# Mutating a minibinder against a Bacillaceae protein

Our target is the large polyvalent protein-associated domain-containing protein from Bacillaceae, possibly just one domain of it.

Target sequence: MKFDILKADEKFRYQLLSRMKQDCYYYLGNGGRNPENLWASNEEKQLKTMKELWKSFPPTDTPEWLTWEDIVSLESRMIGNSSQQTTLDLNS

Starting minibinder: MKKLKKELKKFKNFLKKNKIKIKEAGEYQFYYKIKLNEEQFSALYDIFEEAAEELGIPLGKPGSKKYEKELNKIKKLMVKELKKELKKQ

In silico complex, binder last:
Amino acid sequence: MKFDILKADEKFRYQLLSRMKQDCYYYLGNGGRNPENLWASNEEKQLKTMKELWKSFPPTDTPEWLTWEDIVSLESRMIGNSSQQTTLDLNS
Amino acid sequence: MKKLKKELKKFKNFLKKNKIKIKEAGEYQFYYKIKLNEEQFSALYDIFEEAAEELGIPLGKPGSKKYEKELNKIKKLMVKELKKELKKQ
């Protein structure tokens, strides 16, 4: 069963994006960075899906409660703003 | 509580039908271990919107800050009231 969230009606897409936003804040706080609490169950998939949902809205109808910059900030905090260092210790 | 009796019953039945357990973890307890599909989201949010209507709270459109803020308040209220009902002395 393949569910295409980008083709769902507008109300559902707002609701899902809102839920996924809340999942991220829970993950960063009381959820203890457990990816199983995320709707997508994976940090990278979570943020990718949120970006796709956000972009699915016309510029005049993007949610007032979540900006692109908010999503980028969440991504940095969840995947780490210096995560590139974990496999590249030789990074200058 | 009396004002939302119908909506709380629908909420309770929704949780039971979908086997959703309330997790002890702050305000996200009723989302424990579930990934809601489109039908489930619609049913759940219809219940919350009915509760808002019963309380006379205008929500506006789903993309607005007002909708997000008020619906989240309704969600928290419904969880709180349901917990009281289930823990009745």

Every structure and outcome here comes from computation, and none from measurement in the lab.

## 1. Binder K65→F

We begin with K65→F, in the binder's third helix, and the model finds this candidate far less likely to bind than the starting design. The lysine rests against target E64 and hydrogen-bonds to it through the binder's backbone. With phenylalanine, the model cannot place the binder reliably. Losing a positive charge beside a glutamate may contribute, but we have no new contacts to check that against.

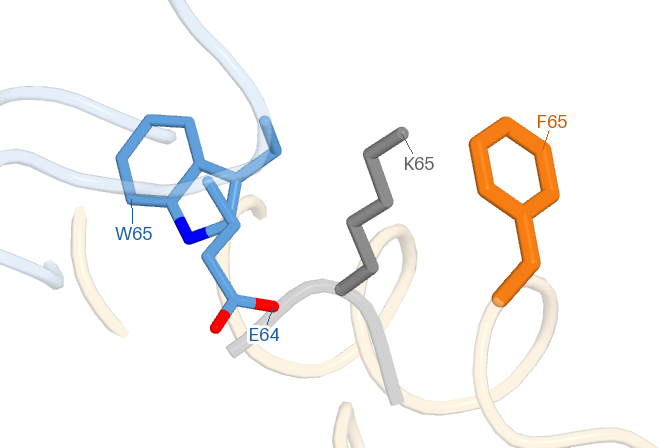
K65→F laid onto the earlier pose near target E64 and W65, with the old side chain gray, the new one orange and target residues blue. Here and below, any dashes link polar atoms that lie close in one sampled model; the discussion ignores those that don't recur across predictions.

## 2. Binder K65→R

At the same position, K65→R scores about level with the starting design, still our current lead. Arginine keeps the charge and both kinds of contact with target E64, and adds a hydrogen bond to that residue's backbone. The extra bond brings no clear benefit, so we keep lysine.

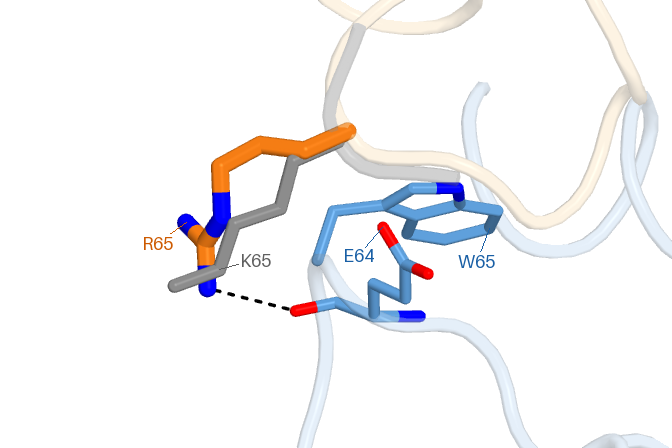
K65→R beside target E64 and W65.

## 3. Binder L36→V

L36→V, in the loop before the binder's second helix, gives a predicted gain and becomes the current lead. Leucine and valine both merely graze target W39, so look at the neighbors. Binder F41 now reaches W39, while binder K35 gives up a hydrogen bond to target S41. Perhaps the shorter side chain lets the two aromatic rings settle together.

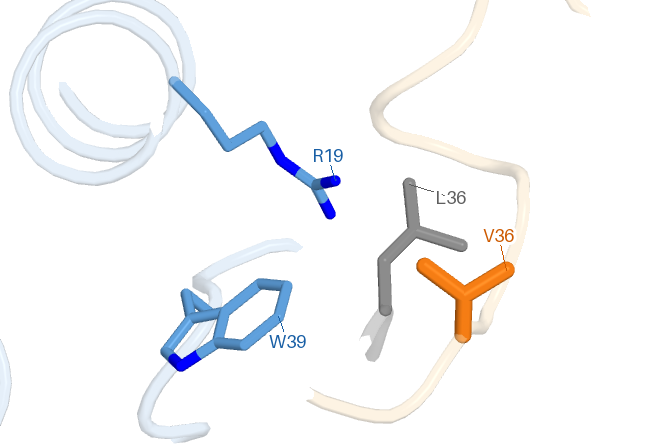
L36→V with target R19 and W39.

## 4. Binder K75→R

Back in the third helix, K75→R makes no real difference to the prediction. Either side chain donates a hydrogen bond to target Q22. Binder E38 also picks up a contact with target I5, but the current lead stands.

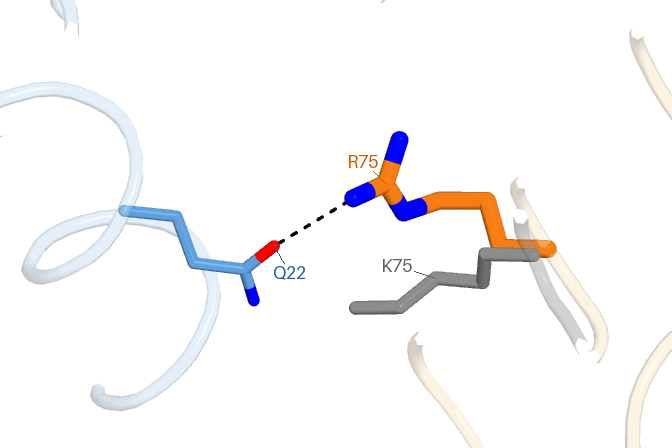
K75→R next to target Q22.

## 5. Binder E68→Y

With E68→Y, also in the third helix, we see a large predicted loss. The glutamate hydrogen-bonds to target S18, forms a salt bridge with target K21 and lies against target W65. With tyrosine, no dependable binding arrangement emerges. A bulky, neutral ring cannot replace the salt bridge, and it probably fits this polar spot poorly.

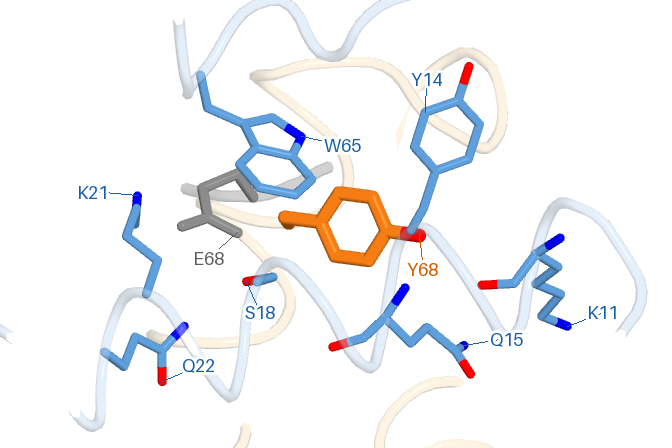
E68→Y laid onto the earlier pose, among target residues including S18, K21 and W65.

## 6. Binder E49→V

Now take a glutamate in the second helix: E49→V scores about the same as the current lead, and is not kept. The salt bridge to target K11 disappears, valine only brushes target Q15, and binder E38 again meets target I5. This bridge seems dispensable, perhaps because water competes well for the two charges.

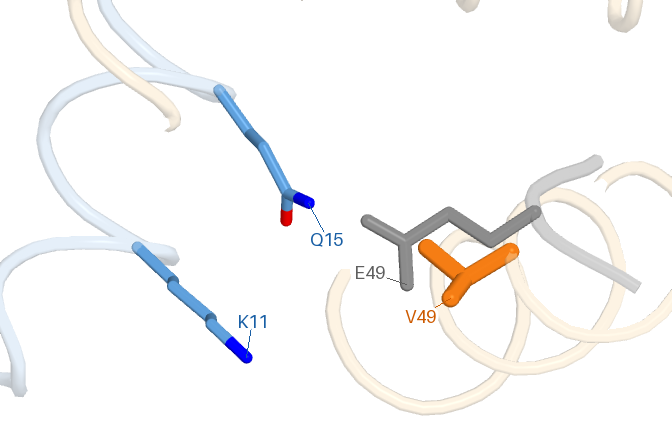
E49→V near target K11 and Q15.

## 7. Binder K75→T

K75→T is predicted to bind about as well as the current lead. The short threonine loses the hydrogen bond to target Q22 and finds no lasting partner. Since lysine, arginine and threonine fare alike, that bond appears to matter little. Lysine stays.

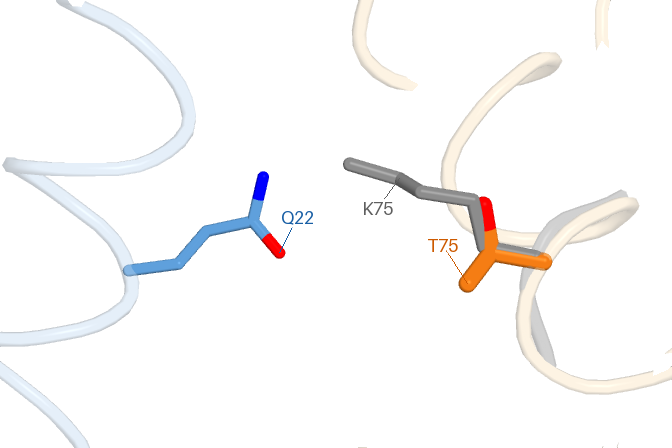
K75→T with target Q22.

## 8. Binder I34→A

Next comes I34→A, in the same loop as binder V36, and it scores above the current lead and takes its place. Isoleucine only skims target R19, and alanine makes no persistent contact. Binder E38 gains target I5, but we have seen that happen without any benefit. A smaller residue may suit the loop's shape, though the contacts leave this result unexplained.

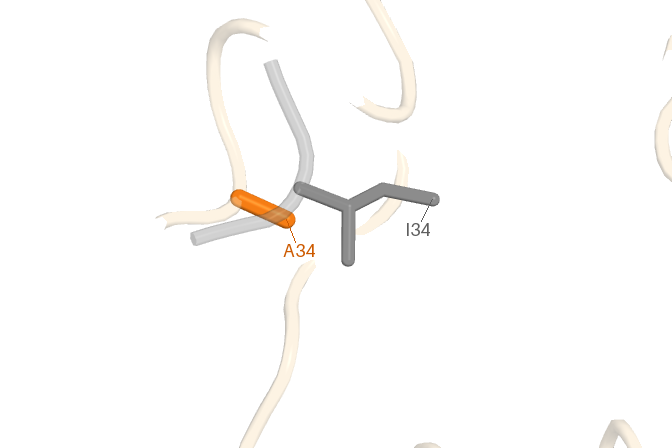
I34→A, with no target residue close enough to be drawn.

## 9. Binder Q29→P

Earlier in the chain, the loop mutation Q29→P leaves the prediction essentially unchanged. Glutamine leans on target Y26, proline does not, and binder E38 lets go of target I5. Neither contact looks essential, and we stay with the current lead.

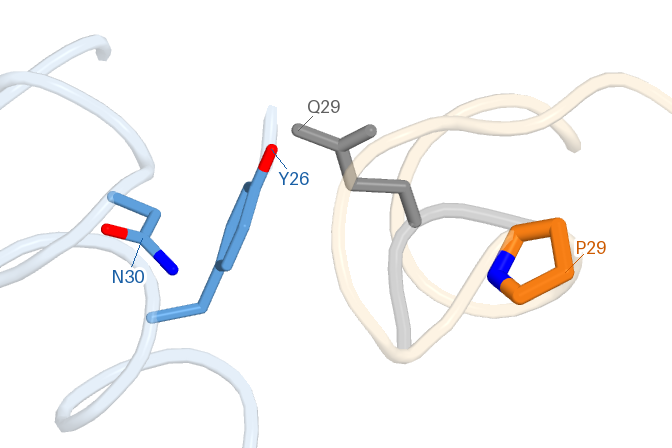
Q29→P near target Y26 and N30.

## 10. Binder F41→L

F41→L, in the second helix, is predicted to bind worse. The phenylalanine nestles among target F12, Q15, L16, R19 and W39, and leucine no longer reaches Q15 or W39. Binder V36 gains a backbone hydrogen bond to W39, but other contacts fall away: binder E38 with target W39, binder S42 with target F12, and binder S64 with target W65. Leucine is hydrophobic too, so I would infer that this pocket needs the size and flat face of the ring.

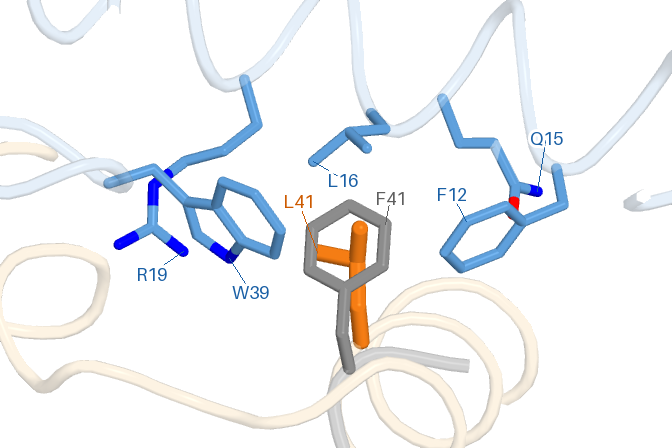
F41→L among target F12, Q15, L16, R19 and W39.

## 11. Binder Q29→P, K33→P and F41→L

This candidate combines the loop mutations Q29→P and K33→P with F41→L, and it scores below the current lead. Binder P29 loses target Y26, while P33 sits more closely against target N37 than lysine does. Binder Y28 gains target Y25, and binder Y31 meets and hydrogen-bonds to target D23. Yet L41 again misses target Q15 and W39, with the same losses around it. Given the single mutations, F41→L is the likely cause, and we cannot judge K33→P separately.

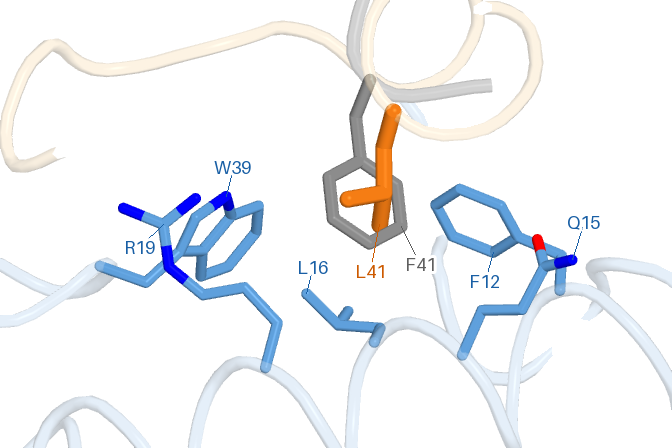
The F41→L mutation of this candidate, with target F12, Q15, L16, R19 and W39.

## 12. Binder Y32→F

Removing a hydroxyl in the loop with Y32→F brings neither a predicted gain nor a loss, so tyrosine stays. It lies across target Q22, D23 and Y26 and hydrogen-bonds to the backbone of Q22. Phenylalanine trades all that for a bond from its own backbone to target R19, and binder S64 loses its bond to target W65. The loop can apparently meet the target in more than one way.

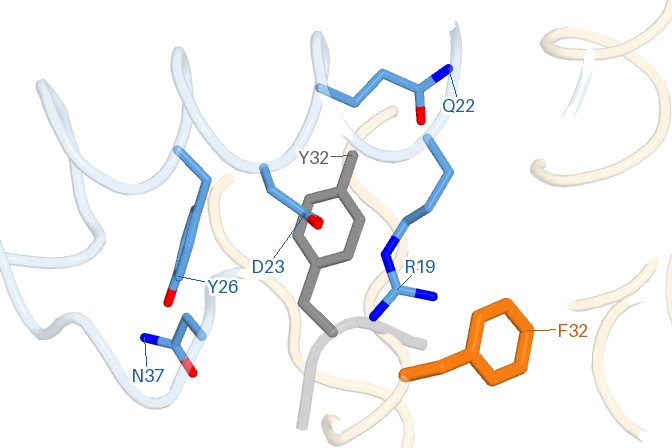
Y32→F near target R19, Q22, D23 and Y26.

## 13. Binder P62→S

P62→S, in the loop before the third helix, makes the binder much less likely to bind, by the model. Proline fits against target K11 and Y14, and its backbone hydrogen-bonds to target W65. Serine keeps none of this, and the binder shifts position. Binder S64 also loses target W65, and binder E38 loses target W39. Proline probably supplies both a nonpolar surface and the stiffness that holds this loop in place.

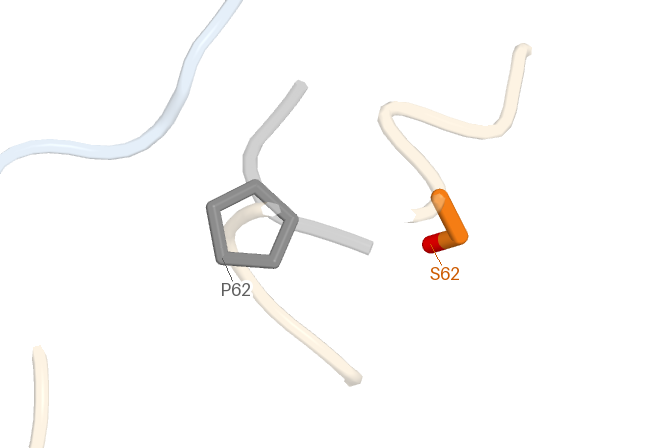
P62→S, with the old binder laid onto the new pose and no target residue close enough to be drawn.

## 14. Binder Y32→R

We return to the loop tyrosine with Y32→R, and the result is a predicted loss. Arginine gives up target Q22, stays against target Y26 and forms a salt bridge with target D23. Its backbone bonds to target R19, but its positive charge comes close to that residue's own. Binder E38 slips off target I5 and W39, and binder S42 off target F12. Because neutral phenylalanine is tolerated here, repulsion from R19 is a plausible explanation.

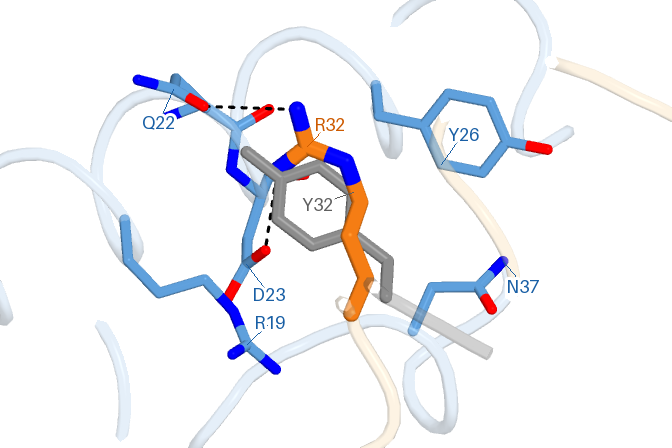
Y32→R near target R19, Q22, D23 and Y26.

## 15. Binder K33→Q, K65→F and L71→M

Here K33→Q in the loop comes with K65→F and L71→M in the third helix. The candidate is predicted to bind better, and becomes the current lead with all three mutations. Position 33 moves from grazing target N37 to grazing target R19. Nearby, binder A34 gains a backbone hydrogen bond to R19, and binder K35 a salt bridge with target E36. Binder F65 keeps lysine's contacts with target E64 and adds target W65. Position 71 stays clear of the target with either side chain.

We cannot credit any one mutation. But remember that K65→F alone is a large predicted loss in the starting design, so its effect seems to depend on the rest of the binder.

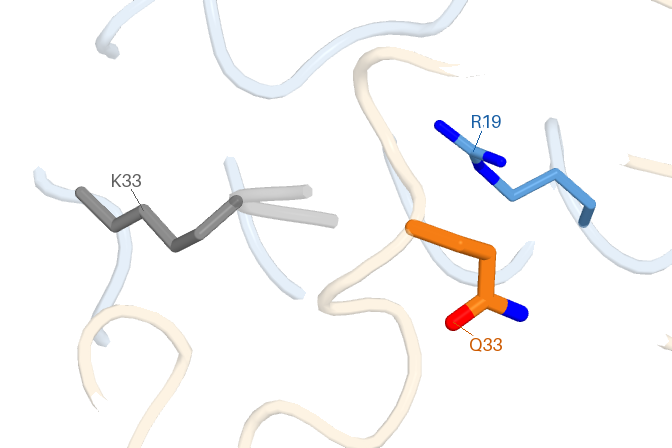
K33→Q near target R19, with the old binder laid onto the new pose.

## 16. Binder E39→L

In the second helix, E39→L scores below the current lead. Neither side chain has a stable contact with the target, yet binder K35 loses its salt bridge to target E36, and binder S42 parts from target F12. The effect looks indirect, and the contacts do not tell us how it arises.

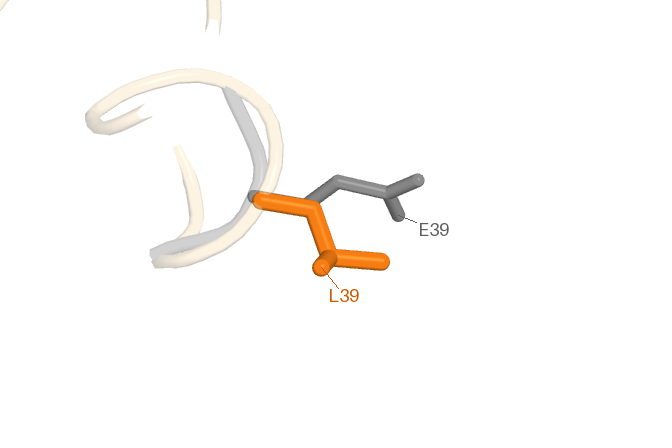
E39→L, with no target residue close enough to be drawn.

## 17. Binder Q33→D

With the loop mutation Q33→D, the binder is less likely to bind, by the model. Glutamine's light touch on target R19 vanishes, and aspartate forms no salt bridge in its place. Binder K35 loses both its salt bridge to target E36 and its hydrogen bond to that residue's backbone. The new negative charge may draw K35 away or reshape the loop.

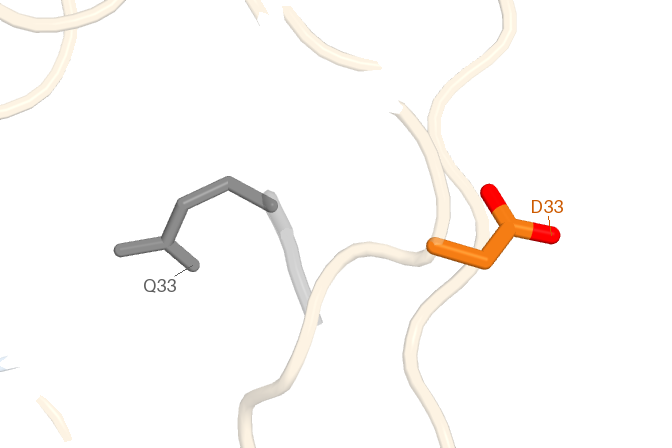
Q33→D, with the old binder laid onto the new pose and no target residue close enough to be drawn.

## What the predictions favor

The best design is candidate 15, carrying K33→Q, I34→A, L36→V, K65→F and L71→M. It scores far above the start, and the model is confident in its interface.

Final sequence: MKKLKKELKKFKNFLKKNKIKIKEAGEYQFYYQAKVNEEQFSALYDIFEEAAEELGIPLGKPGSFKYEKEMNKIKKLMVKELKKELKKQ

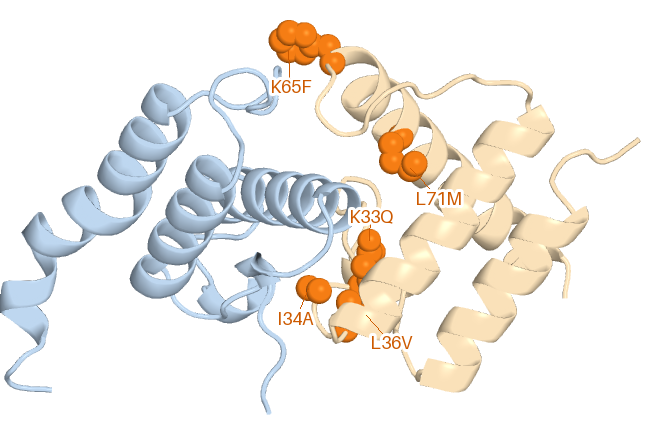
The whole final complex, with the target pale blue, the binder pale orange and the side chains that differ from the start as orange spheres.

So what does this target want? The predictions favor three anchors on the binder. Position 41 needs an aromatic ring to fill the pocket around target F12, L16 and W39. Position 62 needs proline against target K11 and Y14, in a loop whose backbone bonds to target E64 and W65. Position 68 is best left a glutamate, facing target S18 and K21.

Around these, the model prefers the smaller alanine and valine at binder positions 34 and 36, and an intact salt bridge from binder K35 to target E36. Binder position 65 accepts lysine or arginine, while phenylalanine is favored only alongside other mutations. Positions 29, 49 and 75 tolerate the changes tried.

Avoid shrinking binder F41, loosening the P62 loop or putting a bulky neutral ring at 68. The predictions also disfavor arginine at binder position 32 beside target R19, aspartate at 33, and leucine at 39, even though that last position sits off the interface.